Designing a Minibinder for a DUF4168 Protein

The target is the DUF4168 domain-containing protein of Croceibacterium mercuriale.

Target sequence: MRRRNYILIGLAMIASASTVSAGQDSSDRLLQAARTIGSMIGLSPEGLDLWAGHSVENSSYDRYTRSTEIDRAIGEQLALENPDRGILVELAAEQVAEAERLERLEQEQLIDIAFRLSEADRRTLGRYMVRSADESRRKAGAVLQALP

Starting binder: SEERLKAVISRLKPFLGGDESKKEKFDSLAKRLLESDDKKELQSIFIDMVVVQVDRLGELHKKGEADISFINEMFALFREFPKAFLLFVDEKNR

In silico complex, binder last:
Amino acid sequence: MRRRNYILIGLAMIASASTVSAGQDSSDRLLQAARTIGSMIGLSPEGLDLWAGHSVENSSYDRYTRSTEIDRAIGEQLALENPDRGILVELAAEQVAEAERLERLEQEQLIDIAFRLSEADRRTLGRYMVRSADESRRKAGAVLQALP
Amino acid sequence: SEERLKAVISRLKPFLGGDESKKEKFDSLAKRLLESDDKKELQSIFIDMVVVQVDRLGELHKKGEADISFINEMFALFREFPKAFLLFVDEKNR
């Protein structure tokens, strides 16, 4: 089972919201949201500032544009009277590659902020990530055991 | 894409359970989001919706009522929400 780190998803959510070139008030609200997530991890006050700033700094307005364009191209091909299987296979491969690229960027951003934190905060982040992963594994195991 | 966005919003709403004020605010924001044609207003509403969810999560965490399973489930939806929003905005601004 692929291990998922949902804290990266929360970071990506804040980063994606930051892409909406909002006014100062909106930036302050996004920084506060990022600080709340950092507080749930257990980061120090200094770590919260770094975490929140990194989350907003690494936003990208166009993060999902390519994935969306590929989805549209697949839909257009399928809607044709005589769709081309070769084109669809190629587009599907491009979509998988794009998904992998986005996942890699999230991991790189996480690693970058982890090494900007103090040692204590980095270890706190690491322990949270272990607990999150262990809970996901435990829940998946419980589902399998409950199957008739 | 409007249906995709509605679905994500619907799946996020139960995480506000126990706080009728935040649930009502989230519903009001969702209605305005679906009715607006102003890109800046849409972006502001989306941010407000995110903040409502994160604020509630933070409150539950302080009370010890947000276990890591709850947090994991909510954050899984956070991966879908911005994509659905951006697709919706793109469609409206054509």
């Amino acid at each position: 089972m692929r291990r998922r780190n949902y804290i990266l998803i929360g970071l990506a959510m804040i980063a994606s919201a930051s892409t909406v070139s909002a006014g100062q008030d909106s930036s302050d609200r996004l920084l506060q949201a990022a600080r709340t997530i950092g507080s749930m991890i257990g980061l120090s006050p200094e770590g919260l500032d770094l975490w929140a700033g990194h989350s907003v700094e690494n936003s990208s307005y166009d993060r999902y544009t390519r994935s969306t364009e590929i989805d549209r191209a697949i839909g257009e091909q399928l809607a044709l009277e005589n769709p081309d299987r070769g084109i669809l296979v190629e587009l599907a491969a491009e979509q998988v590659a794009e998904a992998e690229r986005l996942e890699r960027l999230e991991q790189e951003q996480l690693i970058d902020i982890a090494f900007r934190l103090s040692e204590a905060d980095r270890r706190t982040l690491g322990r949270y990530m272990v607990r999150s992963a262990d809970e996901s594994r435990r829940k998946a195991g419980a589902v399998l055991q409950a199957l008739p | 894409s409007e249906e995709r966005l509605k679905a994500v919003i619907s799946r996020l709403k139960p995480f506000l359970g126990g706080d009728e004020s935040k649930k009502e605010k989230f519903d009001s924001l969702a209605k305005r989001l679906l009715e607006s044609d102003d890109k800046k207003e849409l972006q502001s509403i989306f941010i407000d919706m995110v903040v409502v969810q994160v604020d509630r999560l933070g409150e539950l965490h302080k009370k010890g009522e947000a276990d890591i399973s709850f947090i994991n489930e909510m954050f899984a939806l956070f991966r879908e929400f911005p994509k659905a929003f951006l697709l919706f905005v793109d469609e409206k601004n054509r």

All structures and binding changes here are computed predictions, unconfirmed by measurement.

1. The starting binder, our first incumbent, receives valine in place of Ser44, histidine in place of Ile47, and alanine in place of Val51 and Phe75. Ser44 and Val51 lie by the target's Arg29, Ile47 against its Leu30, and Phe75 among its Tyr6, Ile7, Gly10 and Ile37. The design shows a large predicted loss in affinity. His47 moves toward target Val20, and both alanines lose their predecessors' packing, probably leaving hydrophobic surface uncovered.

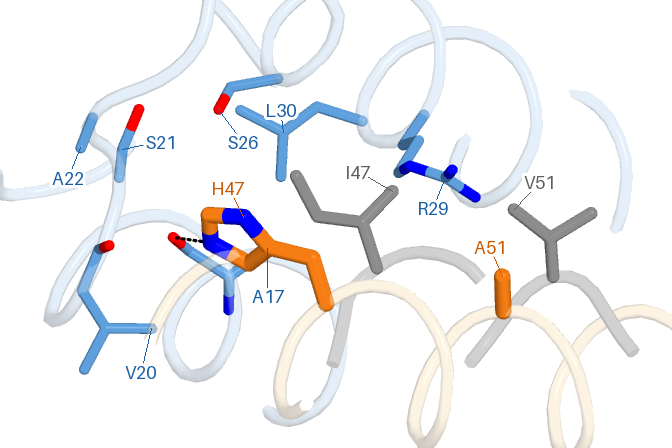
Histidine in place of Ile47 and alanine in place of Val51 near target Val20, Arg29 and Leu30, with old side chains gray, new ones orange and target residues blue. Only one of the repeated predictions is pictured each time, with dashes for its possible hydrogen bonds; the text follows the consensus of the predictions, so the two can differ.

2. Next come phenylalanine in place of Leu57, leucine in place of Phe75, glutamate in place of Lys83 and methionine in place of Leu86. Leu57 touches target Met40, Lys83 bonds to target Ser67 and Asp71, and Leu86 meets target Tyr64. Predicted binding worsens sharply. Leu75 retains only target Tyr6, and Glu83 loses the lysine's bonds. Reversing a charge beside an aspartate plausibly contributes.

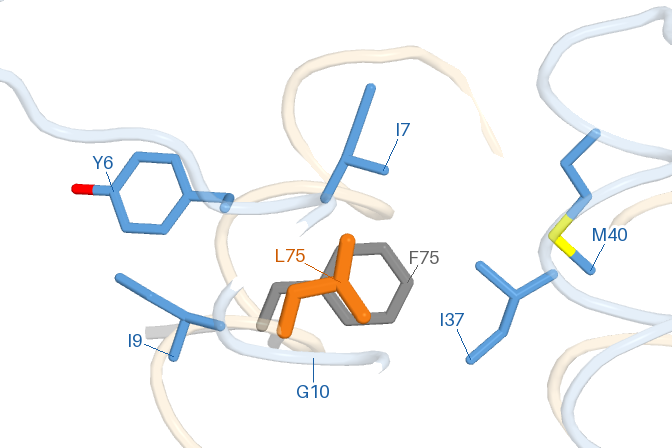
Leucine in place of Phe75 near target Tyr6, Ile7 and Ile37.

3. The swaps are aspartate in place of Ile47, methionine in place of Asn72 and lysine in place of Phe75. Two remove hydrophobic side chains; Asn72 hydrogen-bonds to target Ser132 and Ser136. The modelled hold is much looser. Asp47 bonds to target Ser26, but Met72 forfeits the serine bonds and Lys75 shifts to target Ile9. Charges probably suit these nonpolar patches poorly.

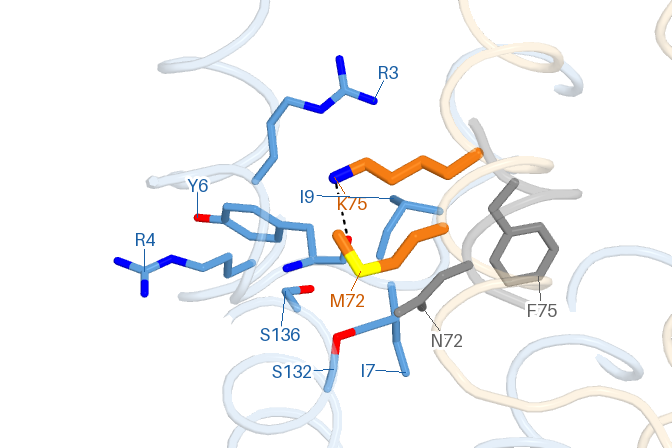
Lysine in place of Phe75 and methionine in place of Asn72 near target Tyr6, Ile9 and Ser132.

4. This design has phenylalanine in place of Lys39, isoleucine in place of His61 and glutamate in place of Pro82. Lys39 has no stable partner, His61 touches target Met40, and Pro82 meets target Met13, Ser16 and Tyr64. Computed affinity falls steeply. Glu82 pairs with target Arg63, but the binder shifts and its third helix loses packing, perhaps outweighing the salt bridge.

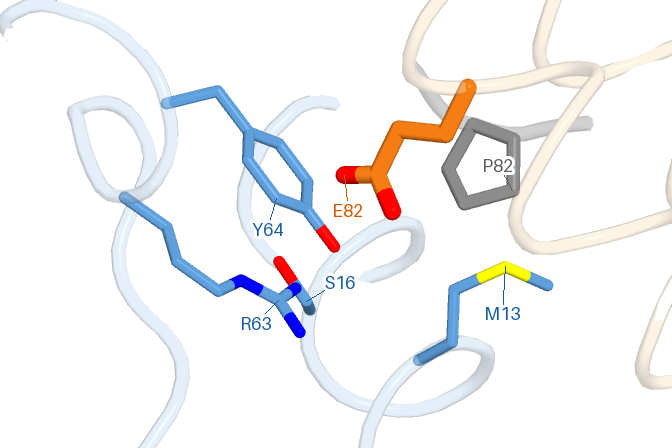
Glutamate in place of Pro82 near target Met13, Arg63 and Tyr64.

5. Consider histidine in place of Asp48 and Leu87, with leucine in place of Asp90. Asp48 pairs with target Arg29, Leu87 touches target Thr68, and Asp90 has no lasting contact. Predicted binding improves, and this becomes the incumbent. His48 both leans on and hydrogen-bonds to Arg29, while His87 adds target Asp71. Leu90 covers Thr68, its backbone bonding to target Arg72. Broader packing may explain the gain, though no swap is isolated.

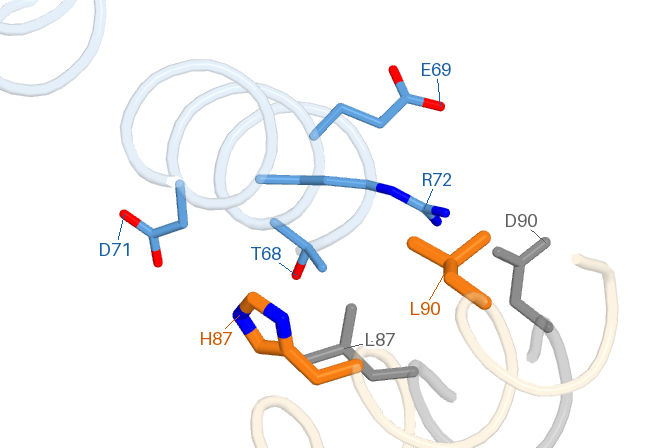
Histidine in place of Leu87 and leucine in place of Asp90 near target Thr68, Asp71 and Arg72.

6. Now we have tyrosine in place of Lys39, histidine in place of Phe75, asparagine in place of Leu86 and leucine in place of Arg94. Lys39 is free, Phe75 sits by target Tyr6 and Ile37, Leu86 spans target Tyr64, Thr65 and Thr68, and Arg94 abuts target Arg72. The predicted hold is looser. Tyr39 reaches target Ser21 and Asn86 bonds to Thr68, but Leu94 disengages and His75 leaves the phenylalanine's site. Lost hydrophobic packing is a likely cost.

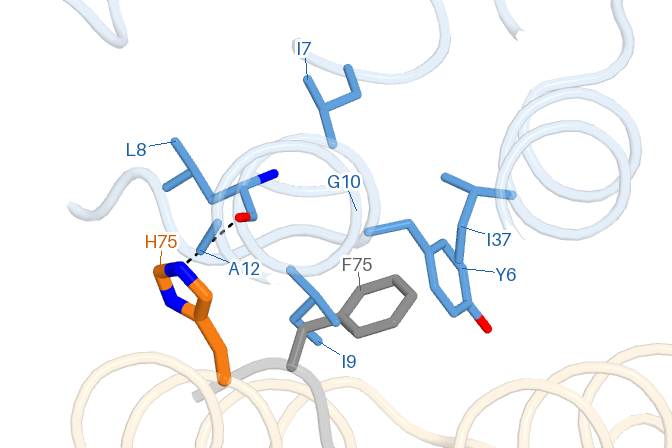
Histidine in place of Phe75 near target Tyr6, Leu8 and Ile9.

7. The design carries isoleucine in place of Val50, serine in place of Glu73 and tyrosine in place of Leu86. These residues respectively meet the target's Met13, Lys139 and the patch around Tyr64. Predicted affinity is essentially unchanged, so the incumbent stays. Ile50 keeps Met13, Ser73 hydrogen-bonds to Lys139, and Tyr86 lies against target Tyr61 and Tyr64 while bonding to the target's Ser16 backbone. Each apparently fills its predecessor's role.

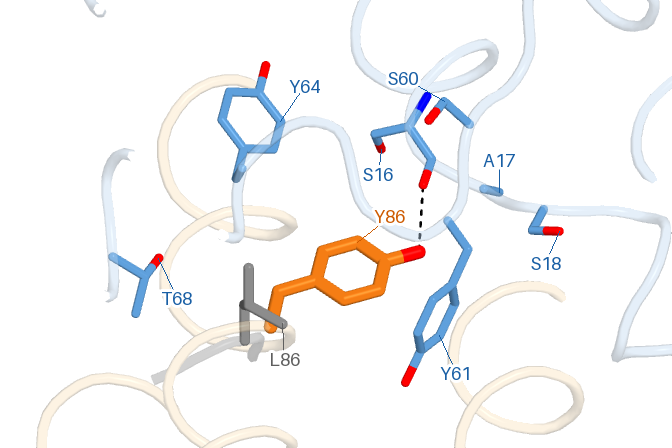
Tyrosine in place of Leu86 near target Ser16, Tyr61 and Tyr64.

8. Take leucine in place of Phe46, which touches target Ala17, with glutamate in place of Phe75 and glycine in place of Leu86, by target Tyr6 and Tyr64 respectively. Modelled binding worsens greatly. Leu46 loses contact, Glu75 merely grazes the target's first residues, and Gly86 only brushes target Thr68. Stripping several nonpolar patches together probably accounts for it.

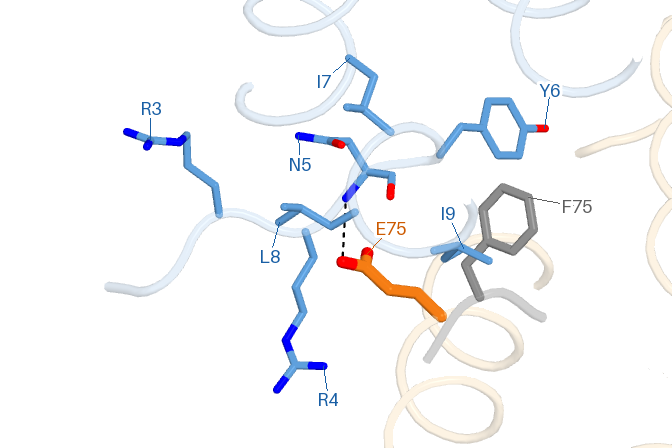
Glutamate in place of Phe75 near target Arg4, Tyr6 and Ile9.

9. The swaps are lysine in place of Gln43, histidine in place of Phe46, leucine in place of Phe78 and phenylalanine in place of Leu90. The old residues touch the target's Val20, Ala17, Met13 and Thr68, respectively. The computed hold is far looser. No reliable binding arrangement emerges, so contacts cannot explain the result.

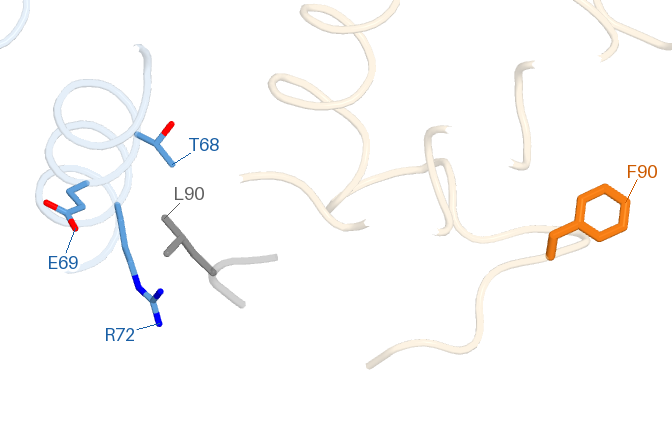
Phenylalanine in place of Leu90, overlaid on the incumbent's pose, near target Thr68, Glu69 and Arg72.

10. Here are glutamine in place of the unengaged Lys39, alanine in place of Val50, by target Met13, and arginine in place of His61, by target Met40. Predicted affinity is about level, and the incumbent remains. Gln39 grazes target Tyr61, Ala50 loses contact, and Arg61 keeps Met40 despite approaching target Arg131. Val50's packing therefore seems dispensable.

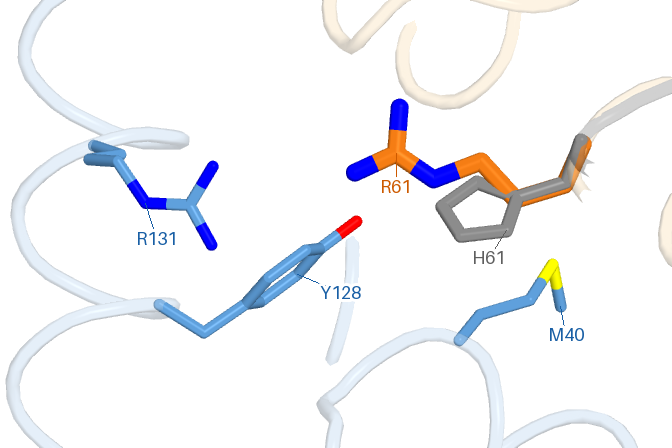
Arginine in place of His61 near target Met40 and Arg131.

11. Next are glycine in place of Arg79, phenylalanine in place of Pro82, aspartate in place of Glu91 and serine in place of Arg94. Arg79 touches target Ile9 and pairs with target Glu106, but sits near target Arg4. Pro82 meets target Tyr64, while Glu91 grazes and Arg94 abuts target Arg72. Predicted binding improves, giving a new incumbent. Phe82 spans target Met13, Ser16 and Tyr64; Asp91 forms a salt bridge and Ser94 a hydrogen bond with Arg72. Gly79 gives up the arginine's pairing along with its repulsion. Fuller packing and better-matched charges may both help.

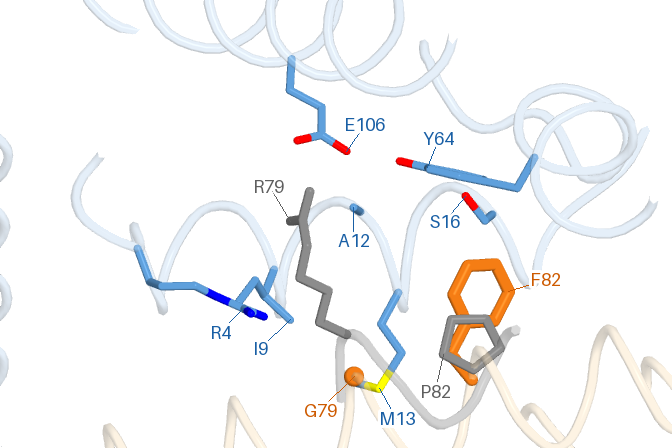
Phenylalanine in place of Pro82 and glycine in place of Arg79 near target Arg4, Met13 and Tyr64.

12. This design puts proline in place of Val51, tyrosine in place of Phe82 and arginine in place of Leu90. The old residues cover the target's Arg29, Met13 through Ser16 plus Tyr64, and Thr68, Glu69 and Arg72, respectively. The modelled hold is looser. Tyr82 bonds to Ser16 but loses Met13. Arg90 brings positive charge beside Arg72, probably disrupting the bonds from binder Asp91 and Ser94, which disappear. Pro51 keeps its contact but may strain its helix.

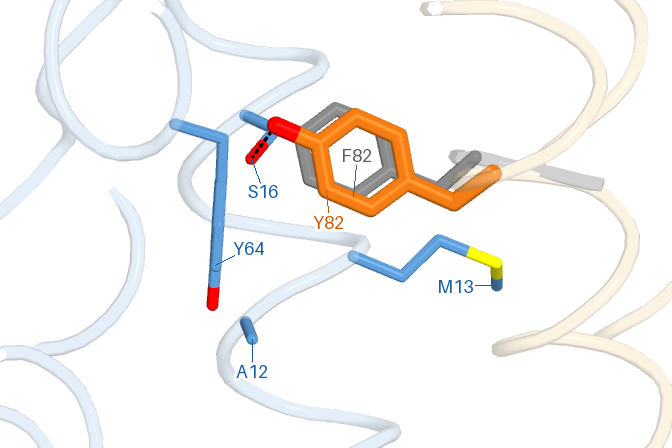
Tyrosine in place of Phe82 near target Met13, Ser16 and Tyr64.

13. Consider leucine in place of Phe75 and Phe82, with methionine in place of Leu86. Phe75 touches target Tyr6, Ile7 and Ile37; the others share target Tyr64. Computed affinity is about unchanged, and the incumbent stays. Leu75 turns to target Leu8, Leu82 keeps only Tyr64, and Met86 extends to target Thr65 and Thr68, perhaps compensating. Leu75 and Met86 also appear in design 2, so neither is inherently damaging.

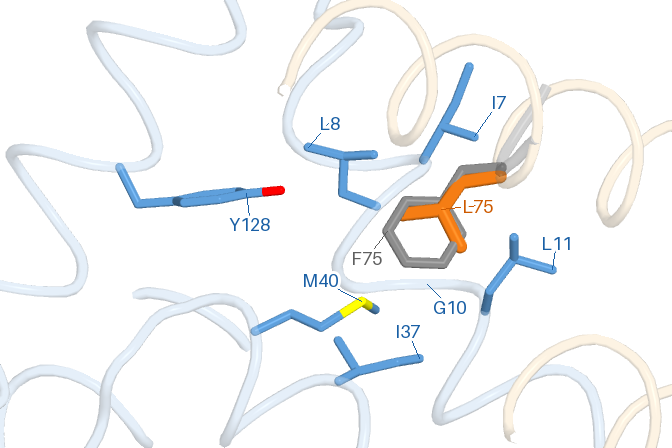
Leucine in place of Phe75 near target Ile7, Leu8 and Ile37.

14. Now come isoleucine in place of Asp55, valine in place of Ile68, proline in place of Phe78 and aspartate in place of Ser94. Asp55 grazes target Gln32, Ile68 meets target Tyr128, Ser132 and Glu135, Phe78 covers target Met13, and Ser94 bonds to target Arg72. Predicted binding worsens greatly. Ile55 rests on Gln32, Val68 exchanges Glu135 for target Arg131, and Asp94 pairs with Arg72. Pro78 largely abandons Met13 and may kink the fourth helix, making it the likeliest cause.

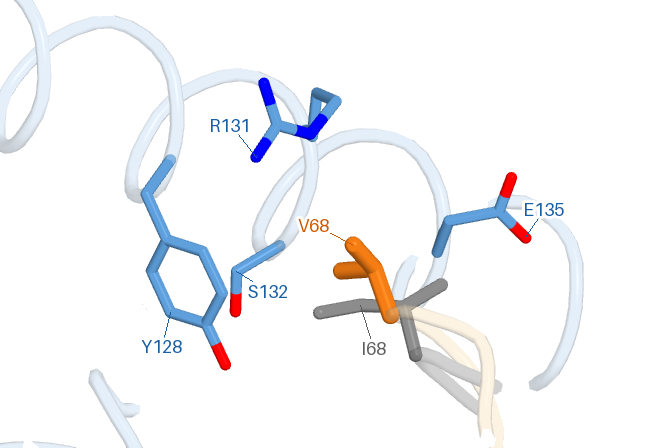
Valine in place of Ile68 near target Tyr128, Arg131 and Glu135.

15. The swaps are lysine in place of Gln43, serine in place of Val51, isoleucine in place of Val54 and glutamine in place of Asn72. These respectively touch the target's Tyr61, Arg29, Ala33 with Thr36, and Tyr6 with Ser132. The predicted hold is neither tighter nor looser, leaving the incumbent standing. Those contacts persist, Ile54 adds target Ile37, and Gln72 adds bonds to target Ser136 and Lys139. Binder Glu73 loses its Lys139 salt bridge, possibly offsetting them.

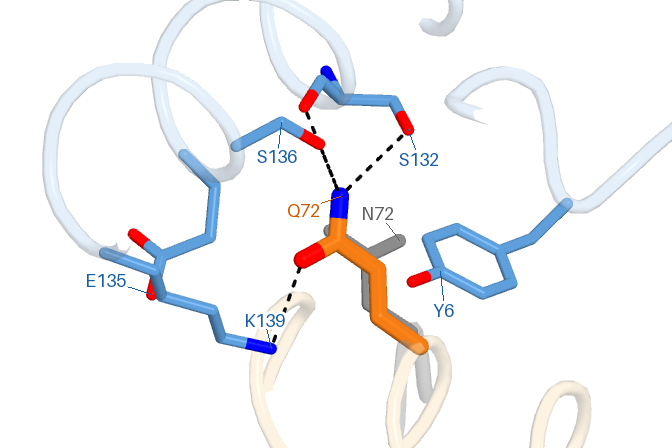
Glutamine in place of Asn72 near target Ser132, Ser136 and Lys139.

16. Take tyrosine in place of Val50, alanine in place of Gly58 and methionine in place of Phe75. The first two graze target Met13 and Met40 respectively, while Phe75 meets target Tyr6, Ile7 and Ile37. The design shows a predicted loss in affinity. Tyr50 reaches target Ile14 and Ala33, Ala58 rests on Met40, and Met75 keeps only Tyr6. Since leucine can be tolerated at 75, crowding from the enlarged residues may contribute.

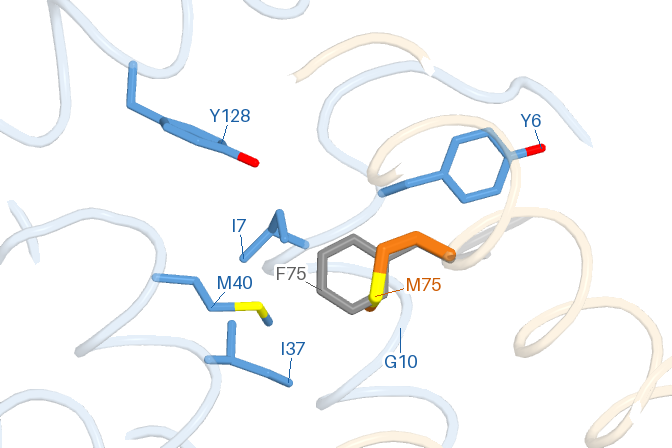
Methionine in place of Phe75 near target Tyr6, Ile7 and Ile37.

The best design overall is design 11, which also carries the swaps of design 5: SEERLKAVISRLKPFLGGDESKKEKFDSLAKRLLESDDKKELQSIFIHMVVVQVDRLGELHKKGEADISFINEMFALFGEFFKAFLHFVLDKNS

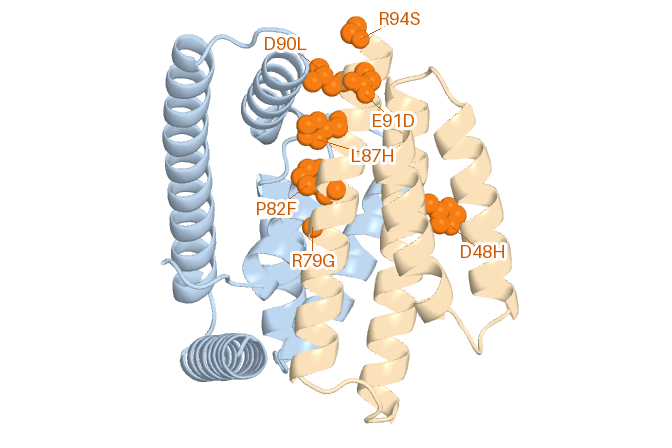
The final complex, with the target pale blue, the binder pale orange and side chains differing from the start as orange spheres.

The predictions favor hydrophobic packing along the binder's third and fourth helices, though grouped swaps leave individual credit uncertain. Binder Phe46, Ile47, Val54 and Leu57 cover the target's Ala17, Leu30, Ala33 and Met40, and binder Ile68 meets its Tyr128. Position 75, facing target Tyr6 and Ile37, suits phenylalanine, with leucine sometimes tolerated. Phenylalanines at 78 and 82 cover target Met13, and sizeable, largely nonpolar residues at 86 and 90 cover target Tyr64 and Thr68.

Among polar contacts, the predictions favor an amide at binder position 72 for target Ser132, histidines at 48 and 87 for target Arg29 and Asp71, and Asp91 with Ser94 for target Arg72. They disfavor designs with positive charge beside that arginine, tiny or polar residues at 75, or new prolines within the binding helices.